Student: The target is a DinB-like domain-containing protein from Flavobacteriaceae.

Target sequence: MEYTFDICLKNRHLLERFIKSHTLEELNKIPDGFNNNIIWNIGHSIATQQLLTYGLSGLTPSVSMEFINSYKKGTKPERDVTQEEVCLMHEMLFDTLKTLQRDYKAGIFKDFKEYTLSTTGGTLSKVEHGLDFNNFHEGLHLGCIIQLSKLVKD

Starting minibinder: SEELKERFEETFNNLKNLYDSGYFDGFNGGDDDDEEKEANEIIDMIVFVLEYVEKNRDDFSDEEKEEYEELMLKIFRELVGYLIE

Here is the predicted structure of the unmutated complex.
């Protein structure tokens, strides 16, 4: 799993670059034809990793349930996020990964619910499968962010 | 408030009865819009229960808190599939 965690860390650094290179207004902008923004895709990436690991294991996530409820599948920005919220998400990018890697090494992910992905048809039967799929999923949302970035930059 | 406490107790007991009856065994994380809507309504109830326990921690023993949290996370685990795709 060492390589899988290294890829996740690199993905988180790529997400960080978008936080650092965009204004609060740009992070919140929903371009015409889109249903979300850069900052939502970042929050969704954080929330989904928690769901694929802690959620499917019946364990308490390392972010609040309110955060997960705000960024889970099917949500959209209902208001602009504040600079304070962006700063918290920035910290979460790395704090969630650090905590997850520690917890993985501690072996706490023992009771993982088997889940068959409707998108790929693949079956997740252990936390390592959730971690592998998470890297794919974060890549999809990074691709969304790249397109959104082009549209919000004049 | 007393009304909020009654809502907490009713919500928890309803979720417990559903869980004990095997209600959540049929939730498979599919693309059914009605199942997804119902799953999200139940998740809102789970979030309410967990937030109430956290905000009112002094009213609960450690054992009660563990009981509430354990059941909510077990139900949540059954519904996660509707949240990630």
């Amino acid at each position: 799993m060492e390589y899988t965690f290294d890829i996740c860390l690199k993905n988180r650094h790529l997400l960080e670059r978008f936080i650092k290179s965009h204004t609060l207004e740009e992070l919140n902008k929903i371009p015409d034809g889109f249903n979300n923004n850069i900052i939502w895709n970042i929050g969704h990436s954080i929330a989904t990793q928690q769901l694929l690991t802690y959620g499917l294991s019946g364990l308490t996530p390392s972010v609040s349930m309110e955060f997960i409820n705000s960024y889970k599948k099917g949500t959209k920005p209902e208001r602009d996020v504040t600079q304070e919220e962006v700063c918290l998400m920035h910290e979460m990018l790395f704090d969630t990964l650090k905590t997850l890697q520690r917890d993985y090494k501690a072996g706490i992910f023992k009771d993982f619910k088997e889940y068959t992905l409707s998108t790929t048809g693949g079956t997740l039967s252990k936390v390592e499968h959730g971690l592998d799929f998470n890297n794919f999923h974060e890549g999809l949302h990074l691709g969304c962010i790249i397109q959104l970035s082009k549209l919000v930059k004049d | 408030s007393e009304e909020l406490k009654e809502r907490f107790e009713e919500t928890f007991n309803n979720l417990k009865n559903l869980y004990d009856s095997g209600y959540f065994d049929g939730f498979n994380g599919g693309d059914d819009d009605d199942e997804e809507k119902e799953a999200n309504e139940i998740i809102d109830m789970i979030v309410f229960v967990l937030e109430y326990v956290e905000k009112n921690r002094d009213d609960f023993s450690d054992e009660e808190k563990e009981e509430y949290e354990e059941l909510m996370l077990k139900i949540f685990r059954e519904l996660v599939g509707y949240l990630i795709e």

The structures and binding effects discussed here are computed estimates, which only experiments could confirm.

What does K5R do in the binder?

Tutor: It ranks about the same, so the starting design remains the running best. Position 5 lies in the binder's first helix, where neither lysine nor arginine makes lasting contact with the target.

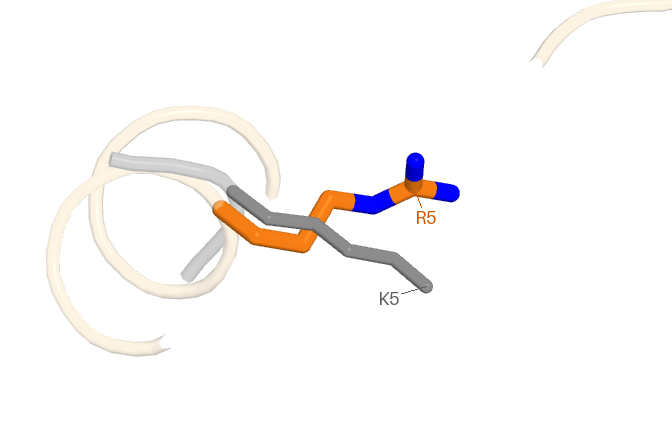
K5R, with no target residue near enough to draw; close-ups show old side chains in gray, new ones in orange and target residues in blue. The close-ups each come from a single predicted structure, whose polar contacts are dashed; only those that persist from model to model count as bonds in the text.

Student: What about G81P?

Tutor: Predicted affinity rises, and this mutant becomes the running best. G81, near the end of the binder's third helix, makes a backbone hydrogen bond to target Y115. Proline gives that up and rests its ring against target K113 and Y115. The added surface and stiffer backbone probably outweigh the lost bond.

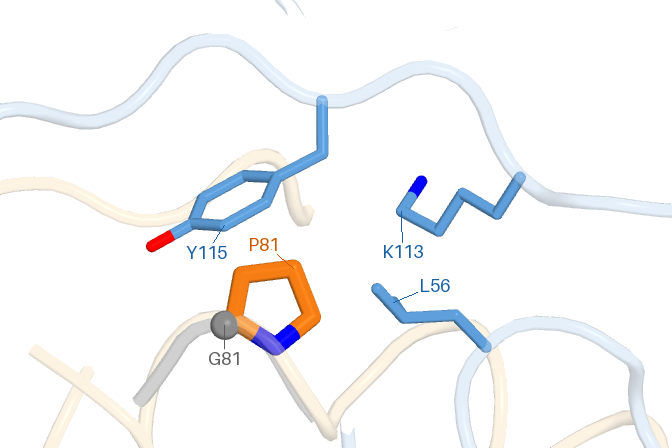
G81P beside target L56, K113 and Y115.

Student: And D44E on that background?

Tutor: The predicted effect is neutral, and the change is not kept. From the binder's second helix, either acid hydrogen-bonds to target N69, so the extra length seems to add nothing.

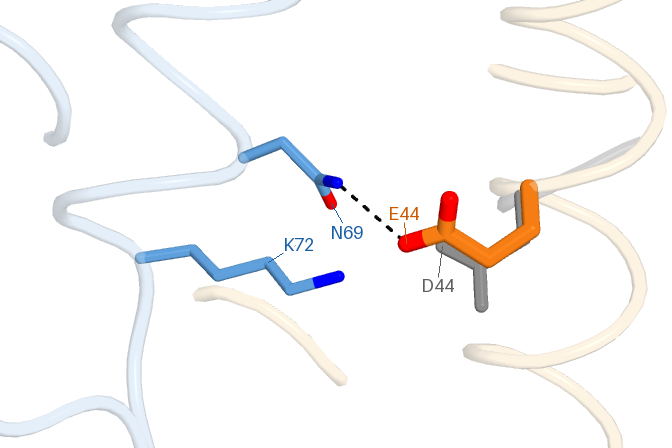
D44E with target N69 and K72.

Student: How does K5R/D44E/R77W/L79I fare?

Tutor: It ranks better, and all four changes carry forward. R77, in the third helix, has a salt bridge and a hydrogen bond to target D111. Tryptophan gives these up, lies across target L56, S57, G58, D111 and K113, and hydrogen-bonds to the L56 backbone. Nearby, binder I43 gains contact with target N69, while binder V80 loses target L51. K5R and D44E are neutral alone and position 79 stays off the interface, so the broad tryptophan ring is the likeliest contributor, though no mutant isolates it.

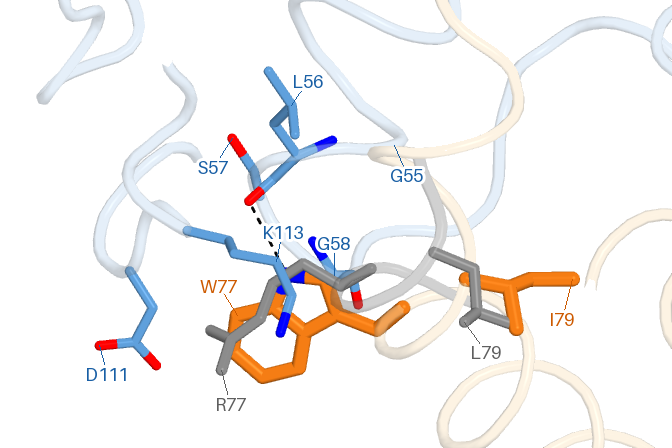
R77W and L79I near target L56, S57, G58, D111 and K113.

Student: What happens with L83K?

Tutor: The mutant ranks far worse, and no reliable complex is predicted. Binder L83, at the end of the third helix, sits against target L51 and K72 and forms a backbone hydrogen bond with target K73. Lysine would bring a positive charge beside a leucine and two other lysines, plausibly losing nonpolar contact and adding repulsion.

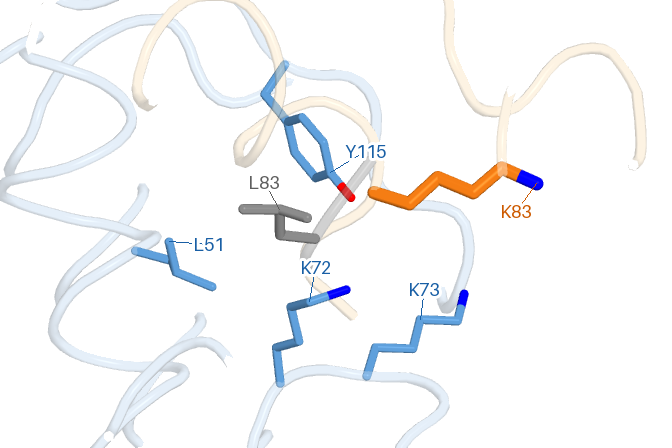
L83K among target L51, K72, K73 and Y115.

Student: And E44K/E78K/L83F?

Tutor: The modelled interaction gets stronger, making this the running best. F83 keeps leucine's contacts and backbone bond while offering a larger nonpolar face. Binder I43 now reaches target M65 and K72, and binder F76 trades target P61 for I68. Meanwhile K44 loses the hydrogen bond to target N69, K78 loses the salt bridge to target K113, and binder E36 loses its bridge to target K73. Better packing may outweigh those polar links, but the credit belongs to the set.

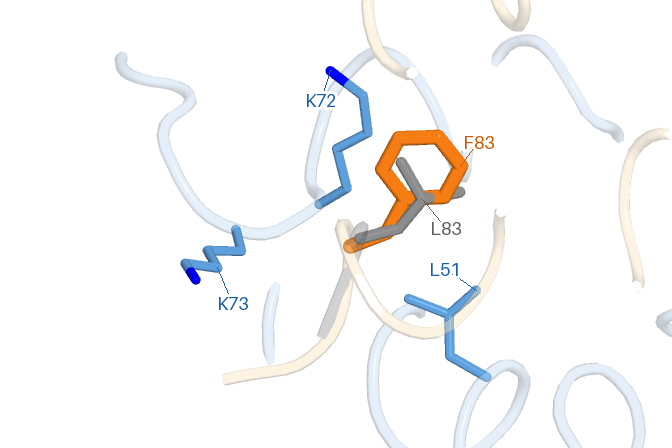
L83F against target L51, K72 and K73.

Student: What does V47A/L73D/W77Q give?

Tutor: Predicted affinity falls sharply. Binder V47, in the second helix, touches target M65, E66 and N69, whereas alanine reaches only M65. In the third helix, D73 swaps leucine's contact with target G58 and L59 for a hydrogen bond to T60. Q77 bonds to target L59 and K113 but covers much less than tryptophan. The new hydrogen bonds apparently cannot repay the lost packing.

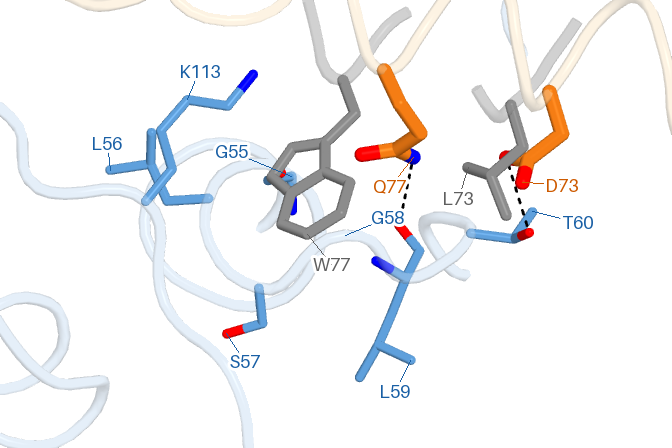
W77Q and L73D along target G55 to T60 and K113.

Student: How about F76H?

Tutor: It ranks lower. F76 extends from the binder's third helix onto target L51, M65 and I68, all nonpolar. Histidine keeps only M65, and binder F83 also loses target L51. The smaller, more polar ring seems a poor match for this greasy patch.

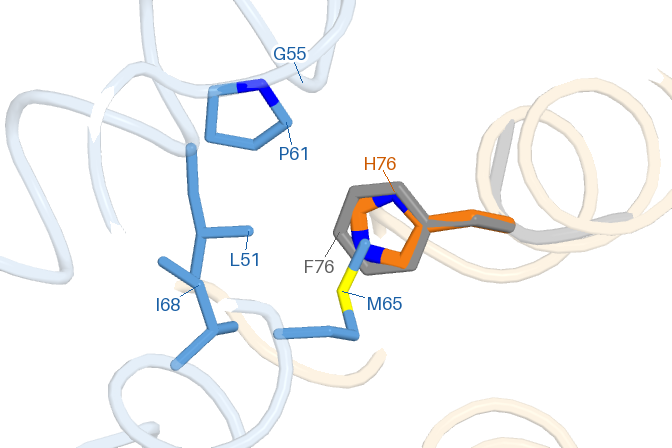
F76H with target L51, P61, M65 and I68.

Student: What is the outcome for V47T/L50F/F83L/E85D?

Tutor: The predicted effect is strongly negative. T47 loses target N69, while F50 and L83 keep their predecessors' partners. E85, the binder's last residue, lies against target L117, S118, T119 and F133, with hydrogen bonds to S118 and T119. The shorter aspartate holds only S118 of that group, adding a backbone bond to target K73. That lost reach may matter, though the other changes could share the blame.

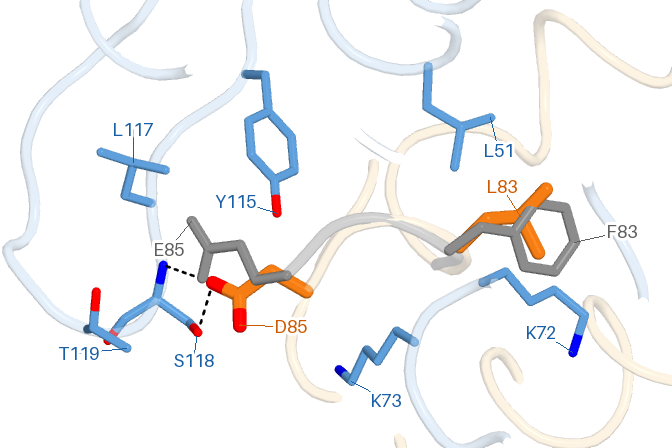
E85D and F83L near target L51, K72, K73 and L117 to T119.

Student: And F76W/K78M/V80E?

Tutor: This ranks far lower, without a trustworthy binding arrangement. Binder V80 normally nestles against target G55 and L56, where glutamate would probably bury a charge. Tryptophan may also crowd the site that F76 fills. K78 only grazes the target, making its replacement the least likely cause.

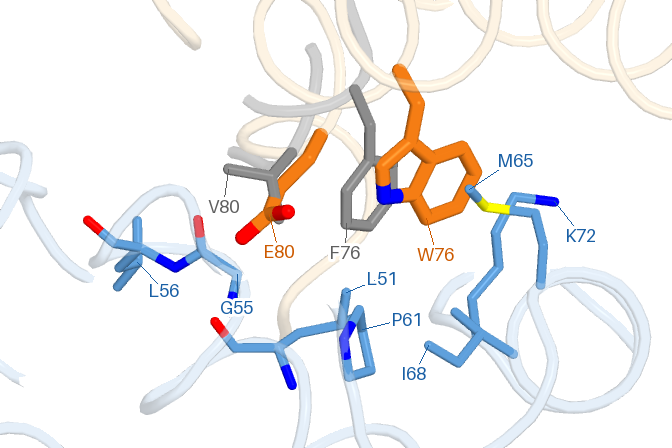
F76W and V80E with target L51, G55, L56, M65 and I68.

Student: Where does E36S/L73M/I84V/E85N land?

Tutor: The modelled interaction gets much weaker. Binder I84, in the tail, touches target L51, L52, L56 and Y115, and valine loses L51. N85 leaves the target's L117 to T119 stretch for K73. M73 shifts to target T60 and M65, and S36 gives up only a faint contact. The loosened tail is a plausible cause.

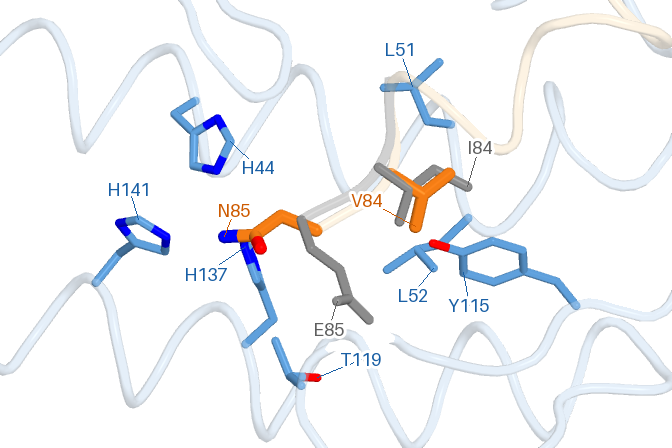
E85N and I84V near target L51, L52, Y115 and T119.

Student: What about I43V/L73H/K78R?

Tutor: It ranks much worse. I43, in the binder's second helix, fits against target M65, N69 and K72, which the shorter valine merely brushes. H73 leaves target G58 and L59 to bond with T60, and R78 makes no lasting contact. Binder F76 and F83 also lose target I68 and L51 respectively, suggesting that the disturbance spreads.

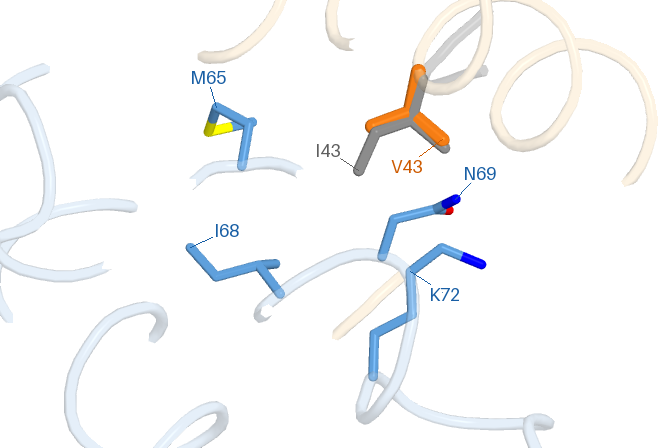
I43V beside target M65, I68, N69 and K72.

Student: What does binder E51D do?

Tutor: Predicted affinity is essentially unchanged, so the running best stands. E51, in the second helix, sits near the like charge of target E66. Aspartate withdraws from it without gaining a partner, which suggests the repulsion costs little.

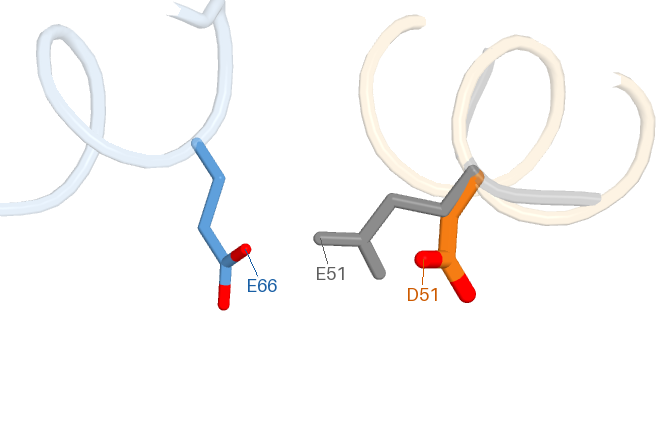
Binder E51D and target E66.

Student: And I43A/E63D/W77Q/F83M?

Tutor: The mutant ranks far lower. A43 loses target M65 and hardly reaches N69 or K72. Q77 hydrogen-bonds to the target backbone at L56 and D111 but loses much of tryptophan's coverage, and binder L73 comes away from target G58 and L59. M83 keeps the old contacts, and position 63 is off the interface. Reduced packing again seems the likely cost.

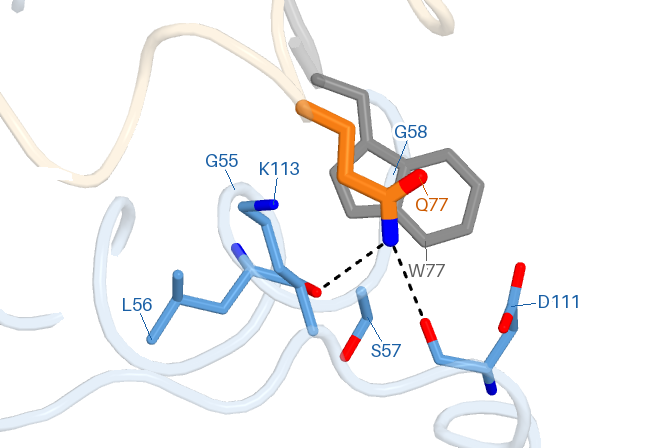
W77Q with target L56, S57, G58, D111 and K113.

Student: How does I43S fare?

Tutor: Its predicted effect is negative. Serine hydrogen-bonds to target N69 but gives up isoleucine's packing, while binder F76 loses target I68 and binder F83 loses target L51. As a lone change, it suggests that nonpolar bulk at 43 both touches the target and helps seat the aromatic residues.

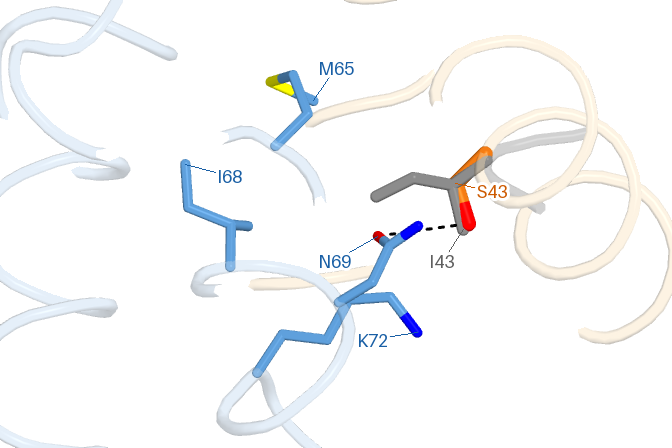
I43S near target M65, I68, N69 and K72.

Student: What comes of E36D/I43V/V80I?

Tutor: Predicted affinity falls a long way. V43 retains only target N69, and D36 loses a marginal touch on target K73. I80 adds target L51 and K113 to valine's partners, yet binder F76, W77 and F83 each lose a nonpolar partner. Isoleucine may crowd its neighbours, but similar losses accompany other changes at 43, so V80I cannot be judged separately.

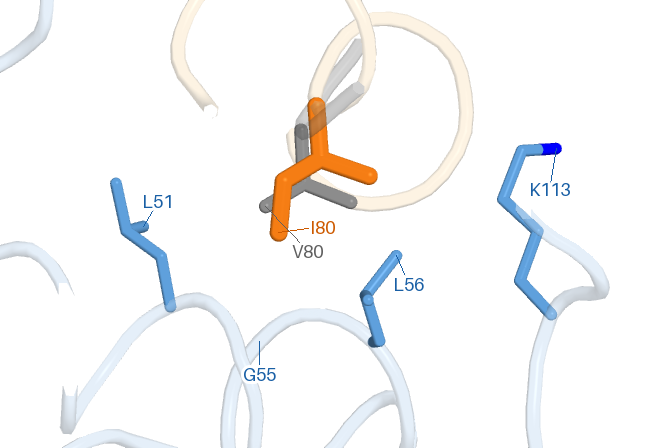
V80I against target L51, G55, L56 and K113.

Student: And I43T/V47A/I84V/E85Q?

Tutor: It ranks far worse. T43 trades packing for hydrogen bonds to target N69, and A47 touches only target M65. V84 keeps isoleucine's partners here, but Q85 retains just a hydrogen bond to target S118. Glutamine is as long as glutamate, so charge may matter at 85, although the weakened second-helix contacts confound that reading.

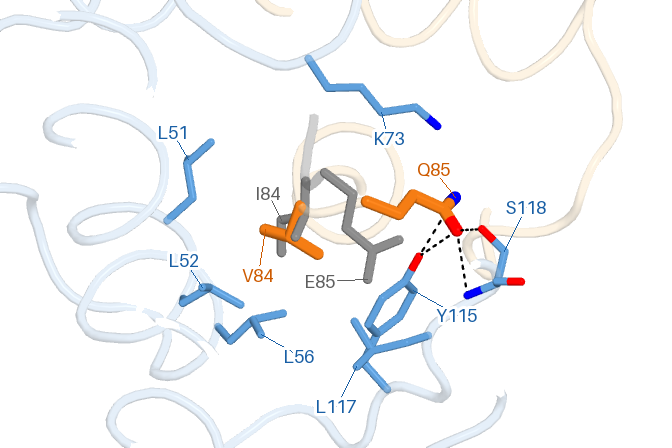
E85Q and I84V with target L51, L52, L56, Y115 and S118.

Student: What about N40E/V47N/F83Y/E85L?

Tutor: The predicted effect is heavily negative, and the binder has no dependable placement. The changes replace binder N40, which hydrogen-bonds to target K72, add polarity at 47 and 83, and remove the side chain that bonds to target S118. Any of these could contribute.

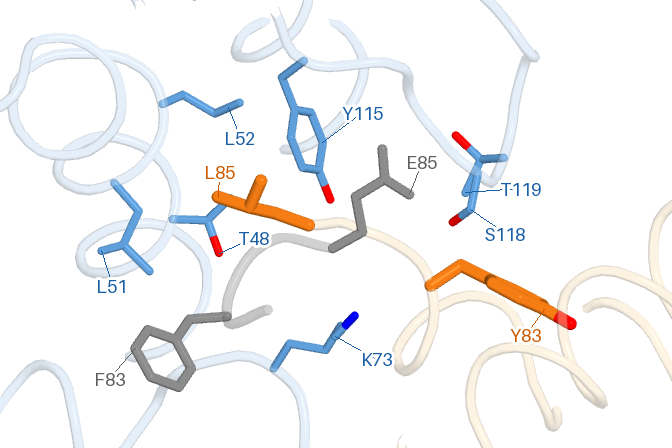
E85L and F83Y near target L51, K73, Y115, S118 and T119.

Student: And F83Y by itself?

Tutor: The modelled interaction gets far weaker. Tyrosine keeps phenylalanine's contacts with target L51, K72 and K73, but elsewhere binder V47, F76 and W77 lose target N69, I68 and L56 respectively. The added hydroxyl may shift the binder, though the contacts do not fully explain so large a drop.

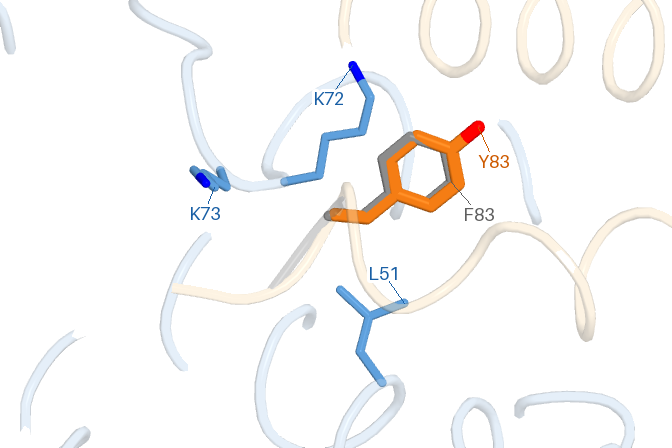
F83Y beside target L51, K72 and K73.

Student: Which design is best overall?

Tutor: The one completed by E44K/E78K/L83F. It carries K5R/D44K/R77W/E78K/L79I/G81P/L83F relative to the start, ranks far better, and has a confidently predicted interface.

Final sequence: SEELRERFEETFNNLKNLYDSGYFDGFNGGDDDDEEKEANEIIKMIVFVLEYVEKNRDDFSDEEKEEYEELMLKIFWKIVPYFIE

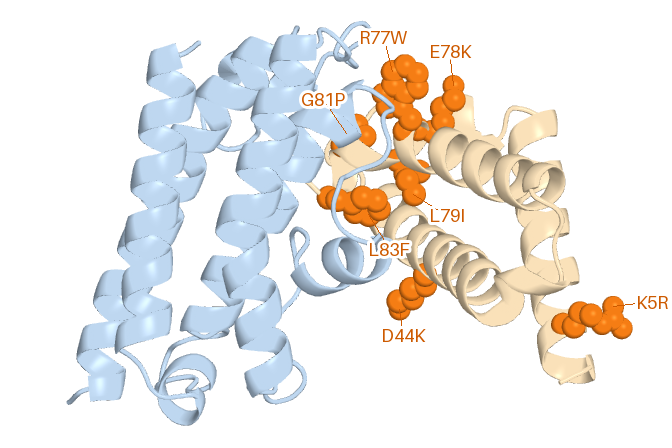
The final complex, with the target pale blue, the binder pale orange and side chains that differ from the start as orange spheres.

Student: What does this target want from a binder?

Tutor: The predictions favor continuous nonpolar packing around target L51, L56, M65 and I68. Single changes give the clearest support to isoleucine at binder position 43, phenylalanine at 76, proline at 81 and a nonpolar residue at 83, where the best design has phenylalanine. Combined changes, less conclusively, favor V47, L73, V80 and I84, a broad tryptophan at 77 over target L56 to G58, and a terminal E85 reaching target S118 and T119. Binder positions 5, 44 and 51 appear tolerant of similar residues.

The predictions disfavor lysine or tyrosine at 83, histidine at 76 and smaller residues at 43, and probably a charge at 80. Above all, they argue against giving up close side-chain packing for an extra hydrogen bond.